# Fitting an antibody to the charged face of YoeB

An arginine near the start of a helix sits at the heart of this site, where three antibody aspartates gather around its positive charge. The target is the toxin YoeB from the Parcubacteria group, and the binder is an antibody Fv. Every structure and every verdict on binding here comes from computation, not measurement.

Target sequence: MYTLSPTRRYVDAAKKFNEKTKEKLKAQHELLAENPFHPSLRTKPLKGKLRGIFSFRIGRDRRGLFAINTQDKIIELLRLDWRSRIYQ

Starting binder: VH: EVQLQQSGAELVRPGASVKLSCTTSGFTFTFGLMHWVKQRPEQGLEWIGRLDPEDGDTKYDPKFQGKATITVDTSSNTAYLHLSSLTSEDTAVYYCDGDDGLTTVDYWGPGTSVTVSS VL: DIVMTQSPSSLTVTTGEKVTMTCKSSQSLPFLGQKQNLLTWYQQKPGQSPKLLIYWTSNRHSGVPDRFTGSGSGTDFTLSISGVQAEDLAVYYCQNSGSSTYTFGAGTKLELK

Structure prediction before any mutation:
Amino acid sequence: MYTLSPTRRYVDAAKKFNEKTKEKLKAQHELLAENPFHPSLRTKPLKGKLRGIFSFRIGRDRRGLFAINTQDKIIELLRLDWRSRIYQ
Amino acid sequence: EVQLQQSGAELVRPGASVKLSCTTSGFTFTFGLMHWVKQRPEQGLEWIGRLDPEDGDTKYDPKFQGKATITVDTSSNTAYLHLSSLTSEDTAVYYCDGDDGLTTVDYWGPGTSVTVSS
Amino acid sequence: DIVMTQSPSSLTVTTGEKVTMTCKSSQSLPFLGQKQNLLTWYQQKPGQSPKLLIYWTSNRHSGVPDRFTGSGSGTDFTLSISGVQAEDLAVYYCQNSGSSTYTFGAGTKLELK
């Protein structure tokens, strides 16, 4: 099991979600802790300046960014973004 | 390495305004949250507010509504704290406290001393 | 808004002693679906800027000695130092990240005899 460690930016963004979206995010956090590559997460590696960072899907049109520290079993939750195109 | 640099000490008169700056470096992608914190002489830390540079969203402690305005110039990686209608109560050190956007860690600037004197 | 109450306001101890200080929030500070609490500890040495000590209740920042331990749940949080050193002379602040305002406690000043 991975420990999830959010940044202040991630926490701040999560507070802005309505309750329905927060429930979806909770479910994705459980999957991330178990397996950050679980199919339901739709995990994608990022490129360029964000190399080494991954995204996961939240509902239909939102994604979160994370990094994996495999040695310490930590997932750093970096930010939440509802406009996935800024990663391209 | 993340570094924060703050503008120099200010000696100002009551009723004036001042604009403090905090320049960040060492980020590998977008600017994280920027917080500003006040510390009066021999007193504790007071959270003023924070800005999210991605969407411009700000939050302030109610005590600083109307007193403080936080802005950012993302092209120069510089955040600003504007303080208006200065009084002796505003005499303090003002710190910026920012994230690099890639870790769970925050970093503090060295502080800017503001002295309001008549 | 969330009120953060720290106690005691000051402590005077001898090097090598164990120190415990508390931070109490007016509401719980949970992180969405996780058991982590959104409580941070900062250390401010005389004449210096505050520095991150412990984030999310119990996670030591890189380079923070093992003698510093953060713990707590619900509304009650503790910072302990197991064998105080001279360089630990500082004011320790807790900060809430669980509400729309990121309020600080008033601080606990650690002094050495």
């Amino acid at each position: 099991m991975y420990t999830l460690s959010p940044t202040r930016r991630y926490v701040d963004a999560a507070k802005k979600f309505n309750e329905k979206t927060k429930e979806k995010l909770k479910a994705q956090h459980e999957l991330l802790a178990e397996n950050p590559f679980h199919p339901s997460l739709r995990t994608k590696p990022l490129k360029g300046k964000l190399r080494g960072i991954f995204s996961f899907r939240i509902g239909r049109d939102r994604r979160g960014l994370f990094a994996i520290n495999t040695q310490d079993k930590i997932i750093e939750l970096l930010r939440l973004d509802w406009r996935s195109r800024i990663y391209q | 390495e993340v570094q924060l640099q703050q503008s120099g000490a200010e000696l100002v008169r009551p009723g004036a305004s001042v604009k403090l700056s905090c320049t960040t470096s060492g980020f590998t992608f977008t600017f994280g949250l920027m917080h500003w914190v006040k510390q009066r002489p021999e007193q504790g830390l007071e959270w003023i507010g924070r800005l999210d540079p991605e969407d411009g969203d700000t939050k302030y402690d109610p005590k600083f509504q109307g007193k403080a305005t936080i802005t950012v110039d993302t092209s120069s990686n510089t955040a600003y704290l504007h303080l208006s209608s200065l009084t002796s109560e505003d005499t303090a050190v003002y710190y910026c406290d920012g994230d690099d956007g890639l870790t769970t860690v925050d970093y503090w600037g060295p502080g800017t001393s503001v002295t309001v004197s008549s | 808004d969330i009120v953060m109450t720290q106690s005691p306001s000051s402590l005077t101890v001898t090097t090598g002693e164990k120190v415990t200080m508390t931070c109490k929030s007016s509401q719980s500070l949970p992180f969405l679906g996780q058991k982590q609490n959104l409580l941070t500890w900062y250390q401010q040495k005389p004449g210096q800027s505050p520095k991150l000590l412990i984030y999310w209740t119990s996670n030591r920042h890189s380079g923070v000695p093992d003698r510093f331990t953060g713990s707590g749940s619900g509304t009650d949080f503790t910072l302990s130092i197991s064998g105080v050193q001279a360089e630990d002379l500082a004011v320790y602040y807790c900060q809430n990240s669980g509400s729309s305002t990121y309020t600080f406690g008033a601080g606990t000043k650690l002094e050495l005899k």

Numbering runs sequentially along each chain rather than following an antibody scheme. Binder residues are labelled heavy or light, and all others belong to the target. Each candidate is compared with the parent sequence, the best design so far.

## Around Arg8 and the light-chain loops

After heavy T103N, the binder likely binds as before. In CDR-H3, the threonine grazes Thr7 and Leu78, and the asparagine grazes Thr7 and Arg8. Neither seems to contribute much, and the parent sequence stays.

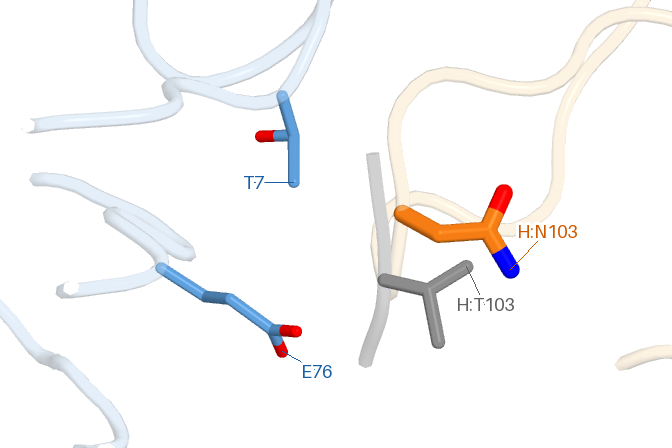
Heavy T103N near target Thr7 and Glu76, with the old side chain gray, the new one orange and target residues blue. In every panel, a dashed line is a polar contact in that particular model; the discussion ignores those that don't recur across predictions.

If heavy D99W is made, binding is likely to be poorer. Heavy Asp99 forms a salt bridge with Arg8, the central arginine, as do heavy Asp97 and Asp106. Tryptophan rests against Arg8 but cannot balance its charge, which probably explains the loss. The aspartate stays.

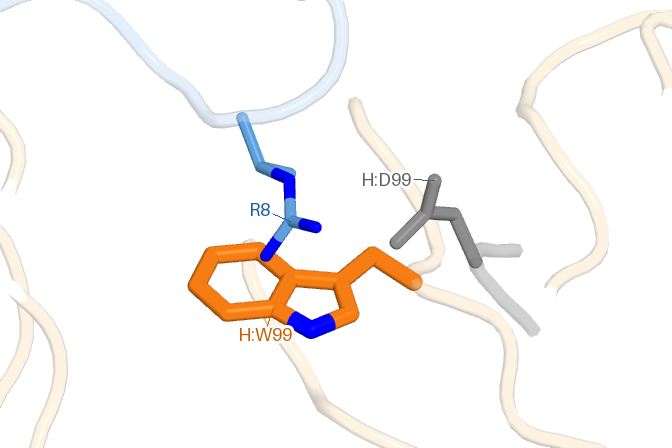
Heavy D99W beside target Arg8, with the old binder laid onto the new pose.

Next comes heavy L102T with light F31V/L32Y, predicted to bind more loosely than the parent sequence. Heavy position 102 remains peripheral, while CDR-L1 changes more. Light Phe31 lies against Pro6, Tyr10, Val11, His29 and Leu77, whereas valine finds no steady partner. Light Leu32 presses on Lys22, Leu25 and His29, whereas tyrosine only skims the surface. Lost nonpolar contact is a plausible cause, and the set is dropped.

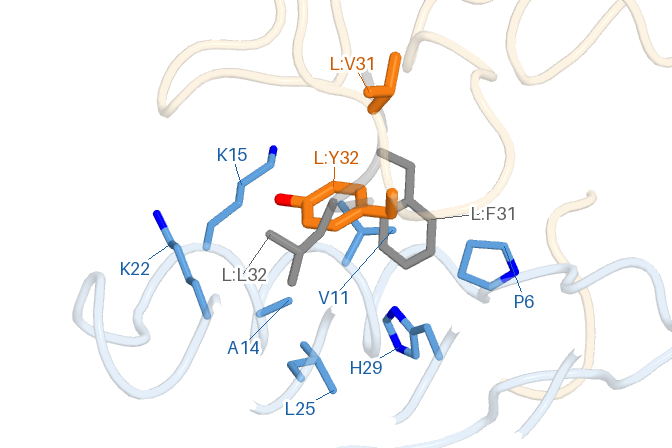
Light F31V/L32Y with target Pro6, Val11, Ala14, Lys15, Lys22, Leu25 and His29.

Given heavy G32T/D99N, the variant is expected to fall far short of the parent sequence and is discarded. No reliable pose emerges, so its contacts are unknown. Asparagine removes a charge that pairs with Arg8, and threonine adds bulk where glycine brushes Arg9. Either could matter.

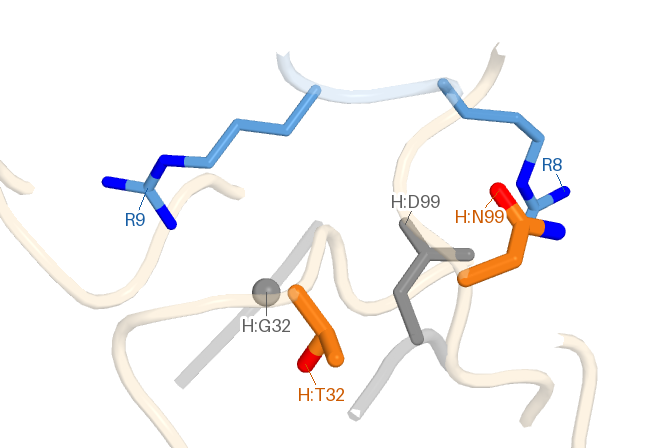
Heavy G32T/D99N laid onto the earlier design's pose, near target Arg8 and Arg9.

Bearing heavy H35Y/D97W, the binder is predicted to bind less strongly. Tyrosine lies against Arg8 as histidine does, but tryptophan replaces a salt bridge with simple packing, and the bridge from heavy Asp99 goes too. New hydrogen bonds to Arg8 from light Thr40 and Tyr42 apparently cannot make up for this. Neither substitution is kept.

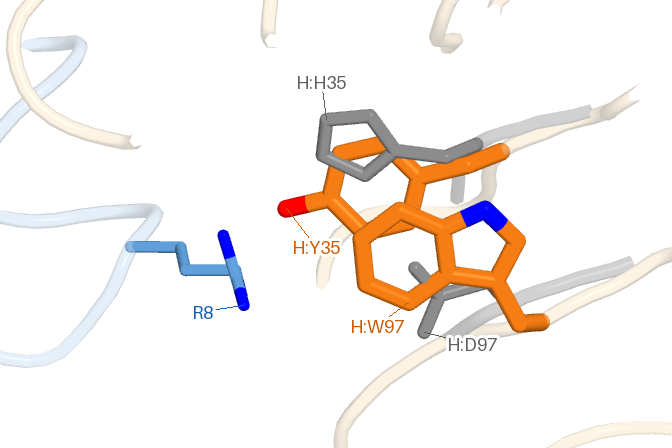
Heavy H35Y/D97W around target Arg8.

After heavy T103M and light G98L/S99P, the binder likely binds far more loosely, and no trustworthy pose is found. In the parent sequence, which stands, light Gly98 brushes Lys15 and the backbone of light Ser99 hydrogen-bonds to it. Leucine and proline might distort this CDR-L3 turn, though the methionine cannot be ruled out.

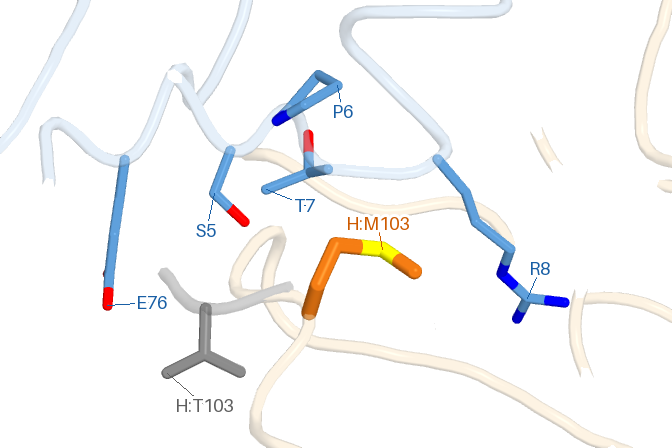
Heavy T103M laid onto the earlier design's pose, near target Ser5, Pro6, Thr7, Arg8 and Glu76.

If light F31N is made, binding is likely to be comparable. Asparagine leaves the phenylalanine's broad patch and lies against Lys26. Meanwhile heavy Asp97, Thr103 and Thr104 gain contacts with Arg8, Glu76 and Pro6, and two salt bridges to Lys16 disappear. The ring therefore looks dispensable when the interface can resettle. With no clear gain, it stays.

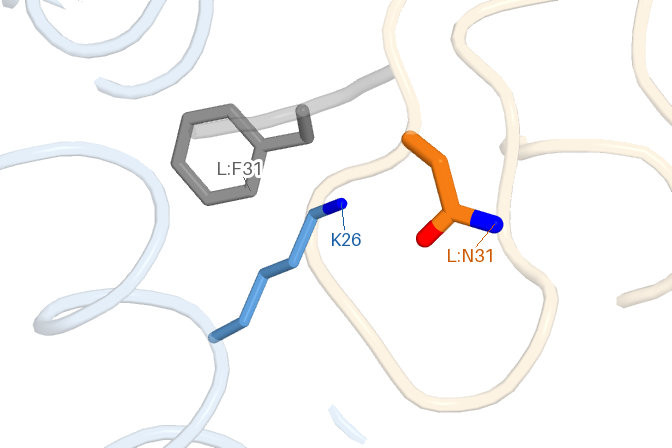
Light F31N beside target Lys26, with the old binder laid onto the new pose.

Heavy E54S with light F31P/S99G gives a binder modelled as looser than the parent sequence. Heavy Glu54 in CDR-H2 forms salt bridges with Arg9 and Arg79, while serine manages only a hydrogen bond to Arg9. Proline has no lasting contact, and glycine preserves the backbone bond to Lys15. Since light Phe31 can be replaced without clear cost, the missing charge is a reasonable suspect, though it is not tested alone. All three are dropped.

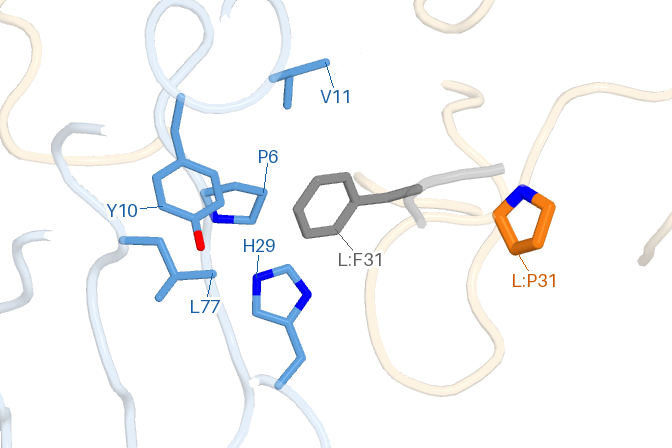
Light F31P with target Pro6, Tyr10, Val11, His29 and Leu77.

## The strand edge and the Lys15 loop

Given heavy L102Y, the variant is expected to surpass the parent sequence, and it takes over that role. Leucine only brushes Glu76 and Leu78, and tyrosine only brushes Thr7 and Leu78. The backbone of heavy Gly32 gains a hydrogen bond to Arg9, but the local contacts do not explain the improvement.

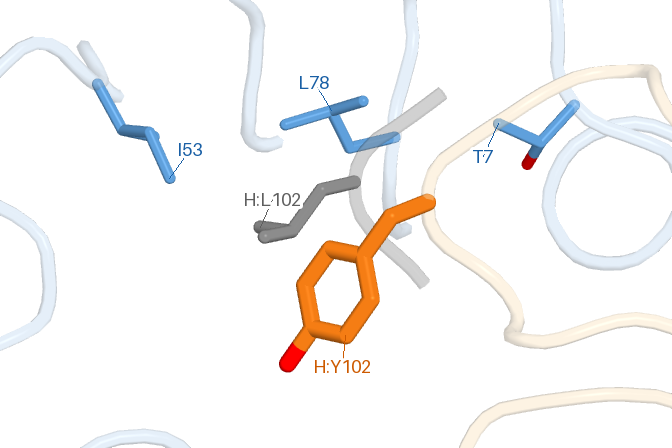
Heavy L102Y near target Thr7, Ile53 and Leu78.

Bearing heavy F31W/T104P and light G98A, the binder is predicted to bind more strongly. Tryptophan keeps the backbone hydrogen bond to Arg9 and extends its larger ring to Leu50 and Arg79. Proline settles against Ser5, which threonine only skims in the parent sequence, and alanine brushes Lys15 as glycine does. Added surface contact may be the reason, but the credit cannot be divided. All three carry forward.

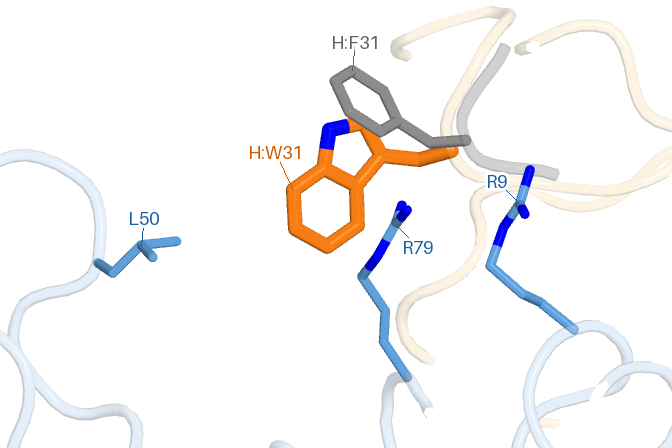
Heavy F31W with target Arg9, Leu50 and Arg79.

After light S97A, the binder likely binds as before. The hydrogen bond to Lys15 comes from the backbone and survives, suggesting that the serine hydroxyl adds little. The parent sequence is unchanged.

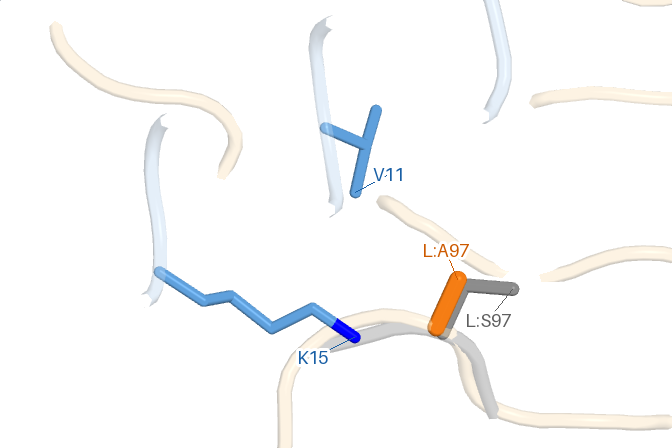
Light S97A near target Val11 and Lys15.

## The helix face from Arg8 to Lys16

If heavy R50T/D52N/G98R is made, binding is likely to be far poorer. Heavy Arg50 pairs with Asp12 and heavy Asp52 with Arg9, and both salt bridges vanish with the neutral replacements. The new arginine finds no stable contact at a position next to the like-charged Arg8, and heavy Asp97 loses its bridge there. The charge pattern no longer appears to match the helix, and the set is rejected.

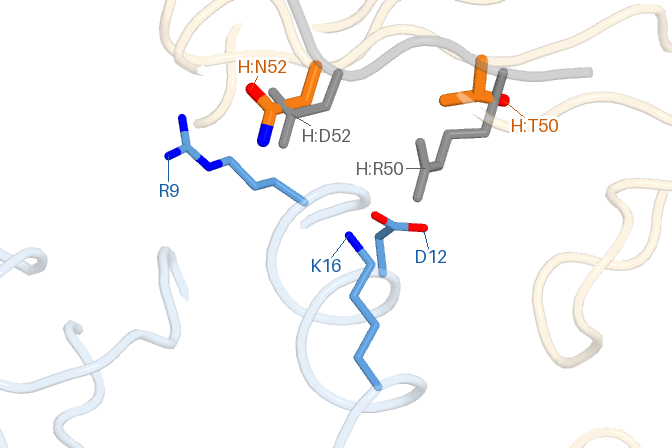
Heavy R50T/D52N with target Arg9, Asp12 and Lys16.

Light F31V/L38Y yields a binder predicted to be far looser than the parent sequence, with no dependable pose. Valine removes the ring lying on Pro6, Tyr10, His29 and Leu77, while tyrosine may crowd Val11, where light Leu38 normally rests. The two effects cannot be separated, and neither substitution is kept.

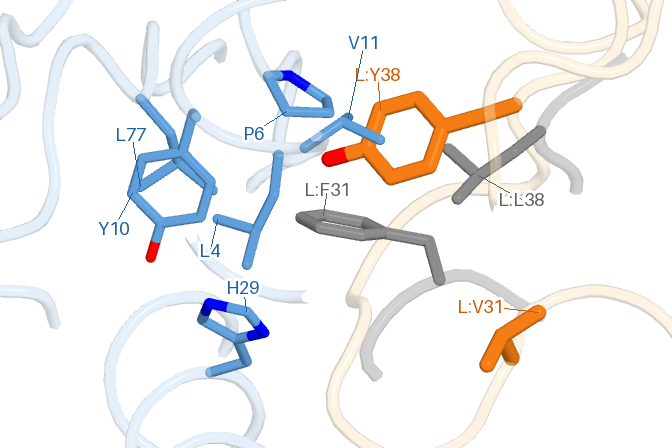
Light F31V/L38Y laid onto the earlier design's pose, with target Leu4, Pro6, Tyr10, Val11, His29 and Leu77.

Given heavy L33P and light P30S, the variant is expected to outdo the parent sequence, and it carries forward. Heavy Leu33 touches Arg8, Arg9 and Asp12, but proline keeps only Arg9. Light position 30 has no steady contact either way. Elsewhere, heavy Phe29 now lies against Leu50, Ile53 and Leu78, although heavy Trp31 loses Arg79. The proline may reshape CDR-H1 so that it reaches this hydrophobic patch, but the serine could also play a part.

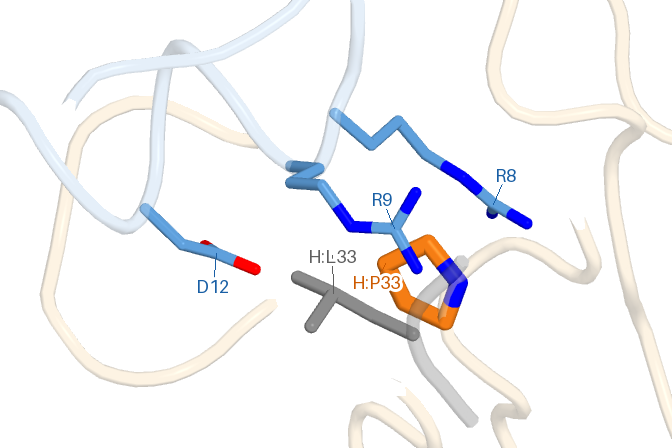
Heavy L33P with target Arg8, Arg9 and Asp12.

Bearing heavy T30L/D97V and light Q36S, the binder is predicted to bind much less strongly. Leucine gives up the threonine's hydrogen bond to Arg9, and valine gives up a salt bridge to Arg8. Serine still bonds to the Leu4 backbone but lacks the glutamine's packing there. Heavy Phe29 also leaves its patch. These losses probably add up, and the parent sequence stands.

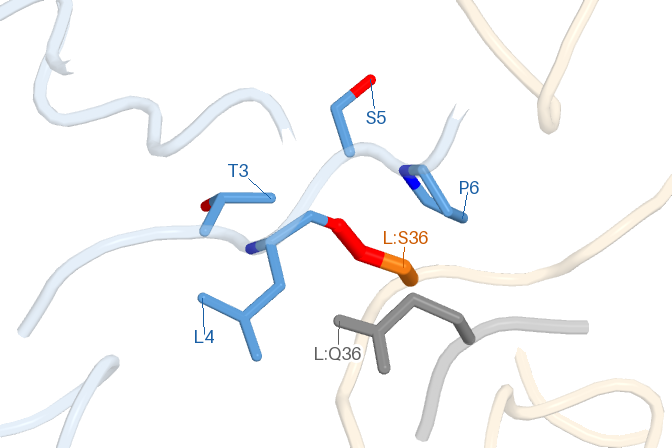
Light Q36S with target Thr3, Leu4, Ser5 and Pro6.

## The assembled interface

The best design combines heavy F31W/L33P/L102Y/T104P with light P30S/G98A. It is predicted to bind far better than the starting antibody, and its interface is modelled with confidence.

Final binder: VH: EVQLQQSGAELVRPGASVKLSCTTSGFTFTWGPMHWVKQRPEQGLEWIGRLDPEDGDTKYDPKFQGKATITVDTSSNTAYLHLSSLTSEDTAVYYCDGDDGYTPVDYWGPGTSVTVSS VL: DIVMTQSPSSLTVTTGEKVTMTCKSSQSLSFLGQKQNLLTWYQQKPGQSPKLLIYWTSNRHSGVPDRFTGSGSGTDFTLSISGVQAEDLAVYYCQNSASSTYTFGAGTKLELK

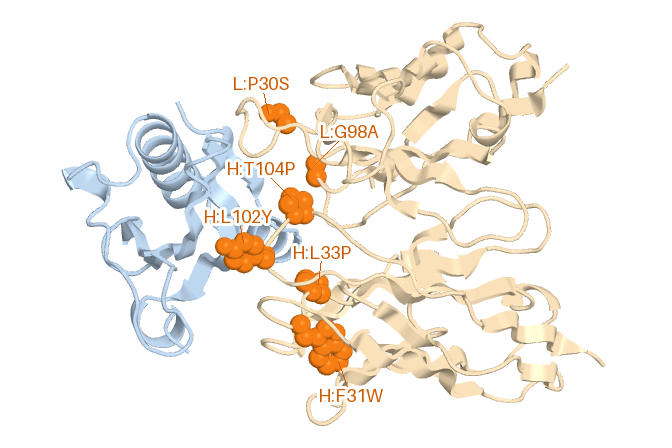
The final complex, with the target pale blue, the binder pale orange and side chains that differ from the start as orange spheres.

The predictions favor a charge-matched center. Arg8 calls for aspartates at heavy 97, 99 and 106. Arg9 pairs with heavy Asp52 and Glu54, the latter also reaching Arg79, while Asp12 takes heavy Arg50 and Lys16 takes heavy Asp57. Lys15 is held by the CDR-L3 backbone and by light Tyr102.

Around that center, the favored design uses rings. Heavy Phe29 covers Leu50, Ile53 and Leu78, and heavy Tyr102 now rests on Ala67 and Leu78. Tryptophan at heavy 31 and prolines at heavy 33 and 104 arrive with predicted gains, though never alone. Light Phe31, Leu38 and Trp56 cover the surface around Pro6 and Val11, with asparagine tolerated at light 31.

Above all, the predictions argue against neutralizing the acids that face Arg8 and Arg9, even with aromatics that still touch the target, since every candidate that does so is expected to bind more weakly. Bulkier residues at light 38 and 98 also deserve caution, although that evidence comes only from combined substitutions and alanine at light 98 is accommodated.